User: The target is a Streptococcus N-acetyltransferase.

Target sequence: MPIRLIKASDNHVIARIIRQSLKAVGLDQPGTAYSDPQLDNLYEYYQGLSNAAYFVYEEDNQVLAGAGFGPVDASICELQKCYVDASYRRQGIAKLLLMHVESAAKESGYQSLYLESSSLLKEAVYFYQSIGFRRLEQALSNDQNHHLMDVWMIKEFKK

Starting binder: NDFDFDDFLERLEENFDEYLDAARDRFGEDLEPEDVEEFVERMDDFFNDEELERILEVVREKLAQ

Backbone model:
């Protein structure tokens, strides 16, 4: 299957994809994932966490995208660093990664998936609403100081 | 856990005002038909070519009404 857990050898390509994606929309600045200290060593970062995971989408030995989840609290996890290589759009990759993350988060015992996005990403916000996310009035918790991310959404899992 | 694309299209058609609001928020209040169609093309992280074409067909049909 094209989706697997991140490996250490994926760190550099995932960091490139994330930085290029943020740059393309003018979010290559502090207050977003761009300045996260773990950005160049995501494998090690996720290996050091409990009840968290990061997945990559790989095809023909080429990593094209990634997404993961980490805890907000015992019942709520956060979708983290969901990005697709700009040259590989129009293949539904972000949707596939999101479905995989949601399934894995549910299997890990979480009841809800939280995300932060931007009012600059109107299309993504529309998509998230279409698949059951609802807007929140404020952030739940943000250990990573993503203060330019001004859209907060949550989806409760069905039993 | 699964994505039902046909249900997505049905809800888009039934709630087209919400789609227009999102496009207006993205492109401005003086929304042109081509901007409404461009909003579809900009969802290209989430949908494959076939899905984007089907979404665009629904959008075009609604705009013609």
């Amino acid at each position: 299957m094209p989706i697997r857990l991140i490996k250490a050898s994926d760190n550099h390509v995932i960091a490139r994809i994330i930085r290029q994606s943020l740059k393309a929309v003018g979010l290559d600045q502090p207050g977003t994932a761009y300045s996260d200290p773990q950005l160049d060593n995501l494998y090690e970062y996720y290996q050091g966490l409990s009840n968290a995971a990061y997945f990559v989408y790989e095809e023909d030995n080429q990593v094209l995208a990634g997404a993961g989840f980490g805890p907000v609290d015992a019942s709520i996890c956060e979708l983290q660093k969901c990005y697709v290589d700009a040259s590989y759009r129009r293949q539904g990759i972000a949707k596939l990664l999101l479905m995989h993350v949601e399934s894995a988060a549910k299997e890990s015992g979480y009841q809800s998936l939280y995300l932060e996005s931007s009012s600059l990403l109107k299309e993504a916000v529309y998509f998230y609403q279409s698949i059951g996310f609802r807007r929140l009035e404020q952030a739940l918790s943000n250990d990573q100081n993503h203060h330019l991310m001004d859209v907060w959404m949550i989806k409760e899992f069905k039993k | 856990n699964d994505f039902d694309f046909d249900d997505f299209l049905e809800r888009l058609e039934e709630n087209f005002d919400e789609y227009l609001d999102a496009a207006r928020d993205r492109f401005g209040e003086d929304l042109e038909p081509e901007d409404v169609e461009e909003f579809v093309e900009r969802m290209d992280d989430f949908f494959n070519d076939e899905e984007l074409e089907r979404i665009l067909e629904v959008v075009r049909e609604k705009l013609a009404q």

Expert: Every structure and effect described here comes from computational prediction, not measurement.

User: What do D44W and F46L do to the starting binder?

Expert: This variant is expected to be a much weaker binder. Originally, binder Phe46 nestles among the target's Ala94, Ala124, Phe127 and Tyr128, while binder Asp44 lies against target Arg89 and Arg90, with a backbone hydrogen bond to the latter. The variant cannot be placed reliably on the target. Leucine may underfill the hydrophobic site, or tryptophan may crowd the arginine loop.

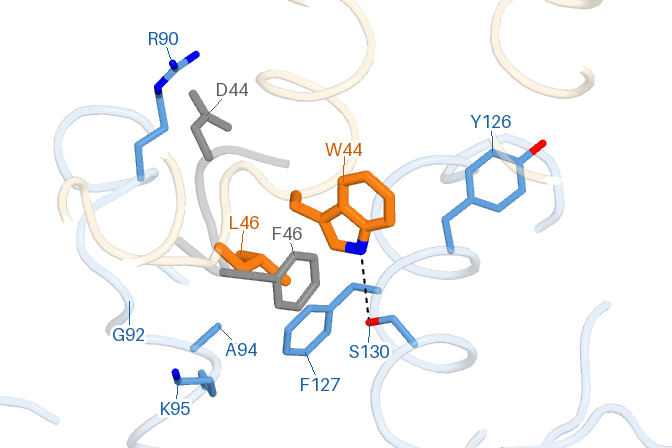
F46L and D44W near target Arg90, Ala94 and Phe127, with old side chains gray, new ones orange and target residues blue. These views use one predicted model apiece and draw its polar contacts as dashes; a bond that most other predictions lack is treated as absent in the text.

User: What about E41D with D49E?

Expert: The pair is computed to be neutral, so the start remains the running best. One binder acid shortens and the other lengthens, yet both keep their salt bridges to target Arg90. That long, flexible arginine probably accommodates either reach.

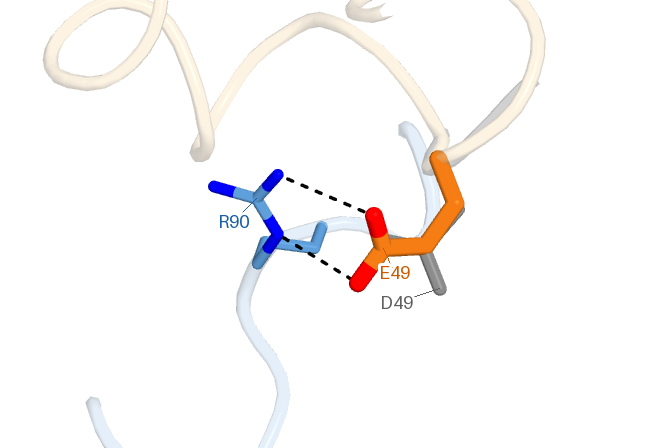
D49E beside target Arg90.

User: And F39R?

Expert: It is computed to be strongly unfavorable. Binder Phe39, in helix 3, rests against target Lys122, Glu123 and Tyr126, and with arginine no reliable binding arrangement emerges. Despite the nearby glutamate, this spot seems to need a nonpolar ring against the tyrosine and the carbon stems of the charged residues.

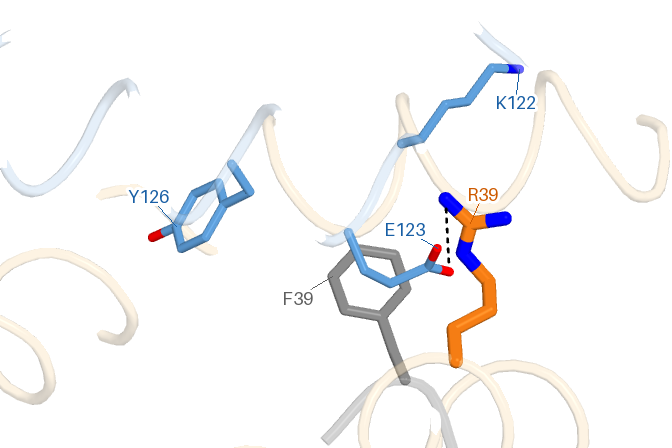
F39R with target Lys122, Glu123 and Tyr126.

User: How does M43F fare?

Expert: A weaker binder is expected. Phenylalanine touches target Glu123 and Tyr126, as methionine does, but binder Asp25 loses its salt bridge to target Lys122, and binder Arg26 stops resting on target Lys122 and Glu123. The rigid ring may nudge the neighboring helix 2 away.

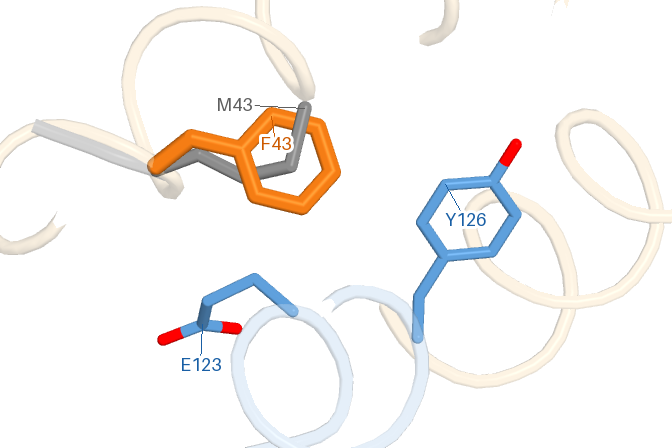
M43F against target Glu123 and Tyr126.

User: What happens with F47T and E51N?

Expert: Together they are computed to be highly unfavorable. They remove binder Phe47's aromatic contact with target Phe127 and binder Glu51's salt bridge to target Lys95, and the variant's placement becomes uncertain. Either loss could be responsible.

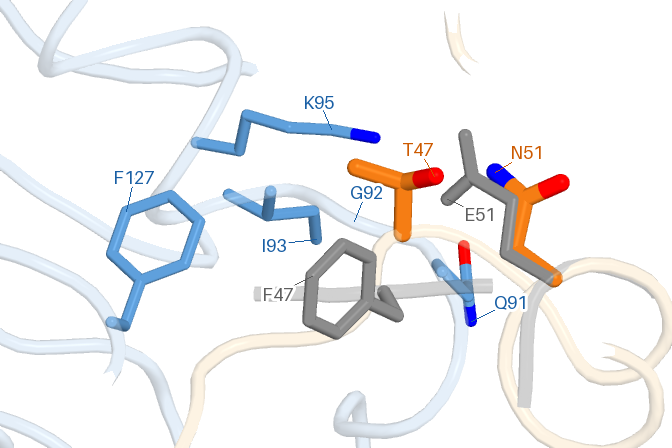
F47T and E51N, laid onto the earlier design's pose, near target Lys95 and Phe127.

User: What does F46V do by itself?

Expert: This variant is expected to be a far weaker binder. Valine touches target Lys95 and Phe127 but gives up the ring's contacts with target Ala94, Ala124 and Tyr128. A new salt bridge from binder Asp44 to target Arg89 does not compensate. The short, branched side chain apparently cannot fill the hydrophobic site between the target's helices.

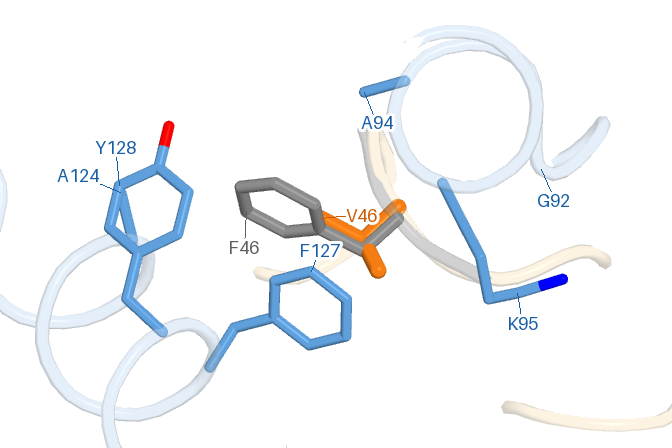
F46V among target Ala94, Lys95, Ala124, Phe127 and Tyr128.

User: And Y19F?

Expert: The edit is computed to be favorable, and the variant becomes the running best. In helix 2, binder residue 19 leans on target Tyr126 with or without its hydroxyl, while binder Arg42 loses its salt bridge to target Glu123. These contacts do not explain the gain, though shedding a partly buried polar group could help.

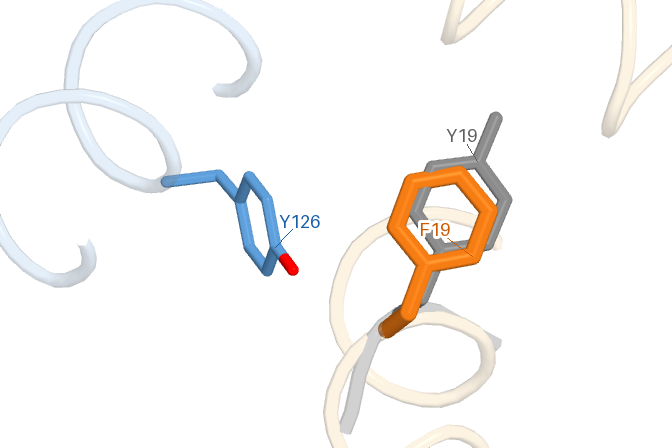
Y19F beside target Tyr126.

User: What if N1D, M43F and D44E are added?

Expert: The result is expected to be a weaker binder than the running best. Binder residue 1 only grazes the target either way, and Phe43 keeps methionine's partners. Binder Glu44 gains a salt bridge to target Arg89 but stops packing against Arg90. Elsewhere, target Glu123 regains binder Arg42 but loses binder Arg26, and binder Phe39 leaves target Tyr126. This echoes the disturbance from M43F alone, although the other edits may contribute.

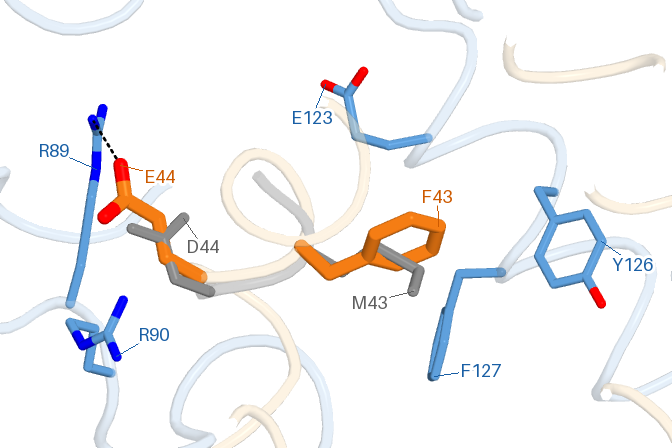
D44E and M43F with target Arg89, Arg90, Glu123 and Tyr126.

User: How about F8Y and E41D?

Expert: This variant is expected to be a stronger binder, and both edits carry forward. In helix 1, binder Phe8 touches target Tyr126 and Ser130; tyrosine instead lies against Ser130 and Ile131 and hydrogen bonds to the serine. Binder Asp41 keeps the salt bridge to target Arg90, binder Arg42 regains its bridge to target Glu123, and binder Met43 reaches target Phe127. The new hydrogen bond is a plausible cause, but neither edit is tried alone.

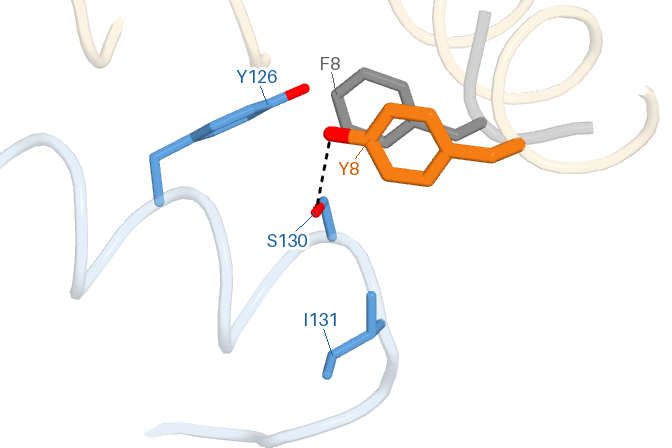
F8Y near target Tyr126, Ser130 and Ile131.

User: What comes of L12M with R26K?

Expert: Essentially no change is computed, and neither edit is kept. Binder residue 12 only brushes target Tyr126 in either form. Binder Lys26 preserves arginine's contact with target Lys122 and salt bridge to Glu123, suggesting that either positive side chain serves.

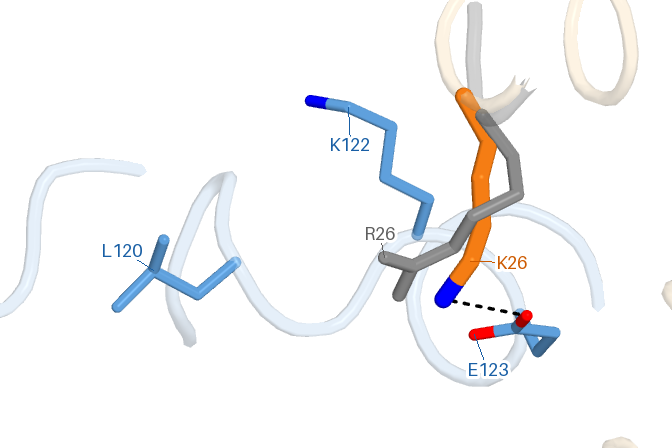
R26K with target Leu120, Lys122 and Glu123.

User: And F39R, D41Q and F46L together?

Expert: A much weaker binder is expected. The variant has no dependable placement, having given up the rings of binder Phe39 and Phe46 and the charge that pairs binder Asp41 with target Arg90. F39R is very damaging alone, so this says little about the other edits.

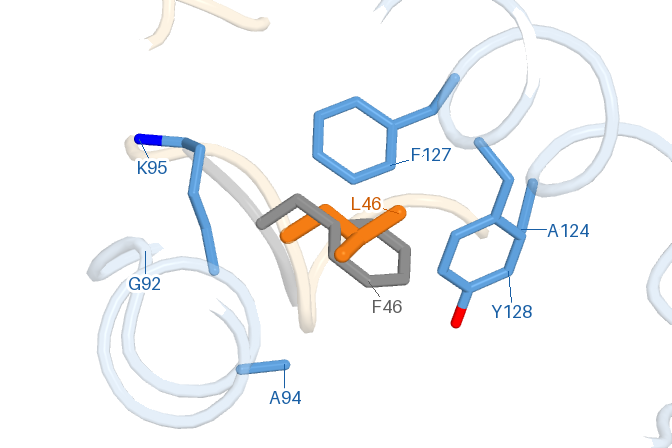
F46L among target Ala94, Ala124, Phe127 and Tyr128.

User: What about Y8N, A22V and D44Y?

Expert: The set is computed to be strongly unfavorable. Binder Asn8 still hydrogen bonds to target Ser130 but lacks the ring's packing there and on Ile131. Binder Val22 reaches target Lys122 as well as Tyr126, and binder Tyr44 hydrogen bonds to target Arg89. Meanwhile, binder Asp25 and Asp45 lose their salt bridges to target Lys122 and Arg89. Lost packing and displaced charge pairs may both matter.

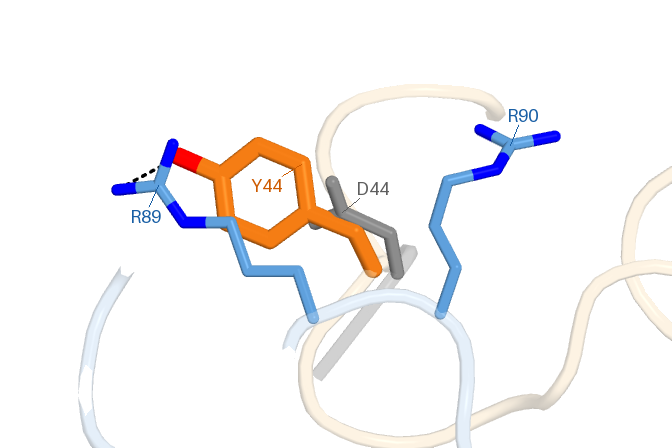
D44Y beside target Arg89 and Arg90.

User: How do A22L, R26A and L52V turn out?

Expert: This variant is expected to be a far weaker binder. Binder Leu22 and Val52 still touch target Tyr126 and Arg90, respectively, but binder Ala26 loses steady contact, including the salt bridge to target Glu123. Binder Asp25's bridge to target Lys122 and binder Tyr8's hydrogen bond to target Ser130 also go. Both variants that enlarge Ala22 lose that Asp25 bridge, hinting at limited room.

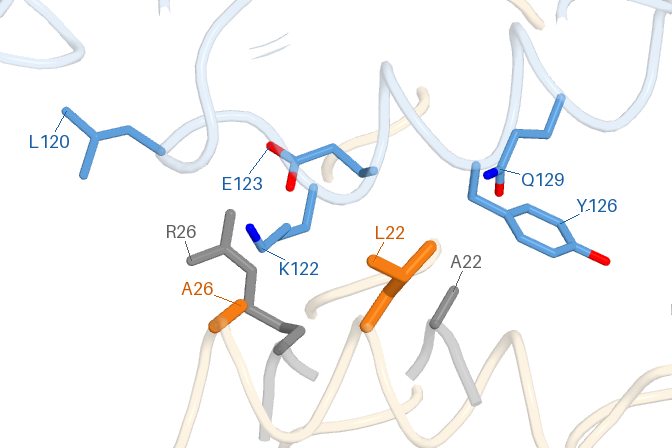
A22L and R26A near target Lys122, Glu123 and Tyr126.

User: And L52F alone?

Expert: It is computed to be very unfavorable. In helix 4, the ring lies against target Arg90, as leucine does. Farther off, binder Tyr8 loses its hydrogen bond to target Ser130 and its contact with Ile131, and binder Arg42's bridge to target Glu123 breaks. The extra bulk may shift how the whole binder sits.

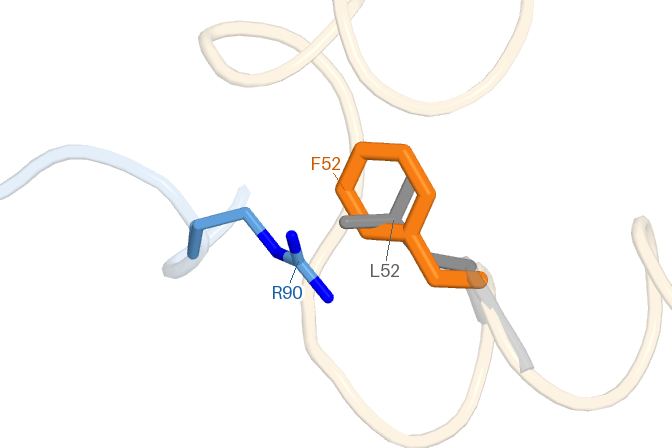
L52F against target Arg90.

User: What do F16P, R42G and D49E do?

Expert: They are computed to be favorable, and all three join the running best. Binder residue 16 has no steady target contact before or after, and binder Gly42 gives up the salt bridge to target Glu123. Binder Glu49 keeps the backbone hydrogen bond and salt bridge to target Arg90 and adds packing, while binder Glu18 now meets target Gln129. Proline and glycine usually destabilize helices, and D49E was earlier part of a neutral pair, so the cause is unclear.

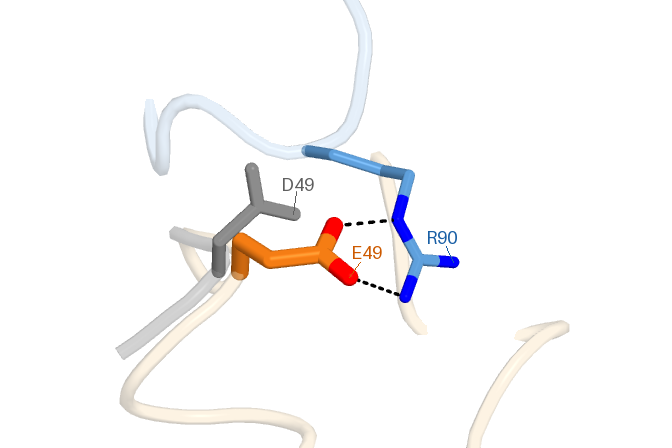
D49E next to target Arg90.

User: How about G42A, D45I and E49H?

Expert: The variant is expected to be a weaker binder. Binder Ala42 gains packing against target Glu123, and binder Ile45 against target Val84 and Ala94. However, binder positions 45 and 49 lose their salt bridges to target Arg89 and Arg90. Although His49 still hydrogen bonds and binder Asp44 picks up target Arg89, the basic loop seems to prefer the acids.

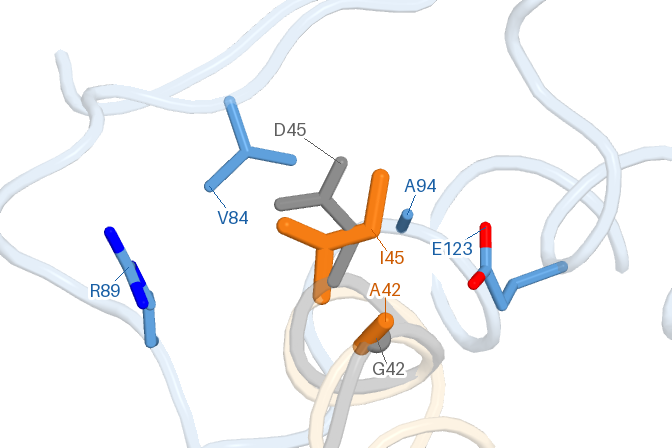
D45I and G42A with target Val84, Arg89, Ala94 and Glu123.

User: And F39H with F47Y?

Expert: This pair is computed to be highly unfavorable. Binder His39 stays against target Lys122 and Glu123 but loses Tyr126, while binder Tyr47 keeps phenylalanine's contacts with target Lys95 and Phe127. Binder Tyr8's hydrogen bond to target Ser130 disappears, and binder Asp2 approaches the like-charged target Glu102. A need for a nonpolar ring at 39 would fit F39R too, but the added hydroxyl at 47 may also hurt.

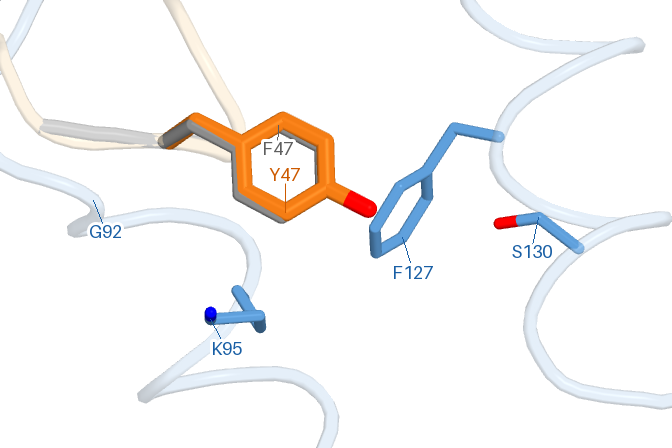
F47Y near target Lys95, Phe127 and Ser130.

User: Which design is best overall?

Expert: The one carrying F8Y, F16P, Y19F, E41D, R42G and D49E. It is expected to be a much stronger binder than the start, and its interface is predicted with confidence.

Final sequence: NDFDFDDYLERLEENPDEFLDAARDRFGEDLEPEDVEEFVDGMDDFFNEEELERILEVVREKLAQ

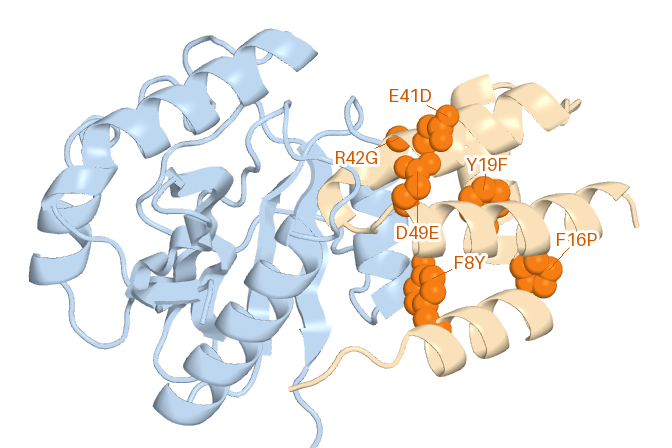
The final complex, with the target pale blue, the binder pale orange and side chains that differ from the start as orange spheres.

User: What does this target want from a binder?

Expert: The predictions favor a hydrophobic center built on binder Phe46, among target Ala94, Ala124, Phe127 and Tyr128, and binder Phe39, against target Lys122, Glu123 and Tyr126. Single edits support both. Around target Tyr126, they also favor phenylalanine over tyrosine at binder position 19 and methionine over phenylalanine at 43. Support for binder Phe47, a small Ala22 and a Tyr8 that both packs and hydrogen bonds is less direct, since it comes from combined edits.

At the rim, the predictions favor complementary charges: acids at binder positions 41, 45 and 49 for target Arg89 and Arg90, acids at 25 and 51 for target Lys122 and Lys95, and arginine or lysine at 26 for target Glu123. Either acid appears acceptable at 41 and 49, and binder Arg42 appears dispensable.

They argue against shrinking the central rings or making them polar, placing phenylalanine at binder position 43 or 52, and trading the acids facing the arginine loop for bulky or uncharged side chains.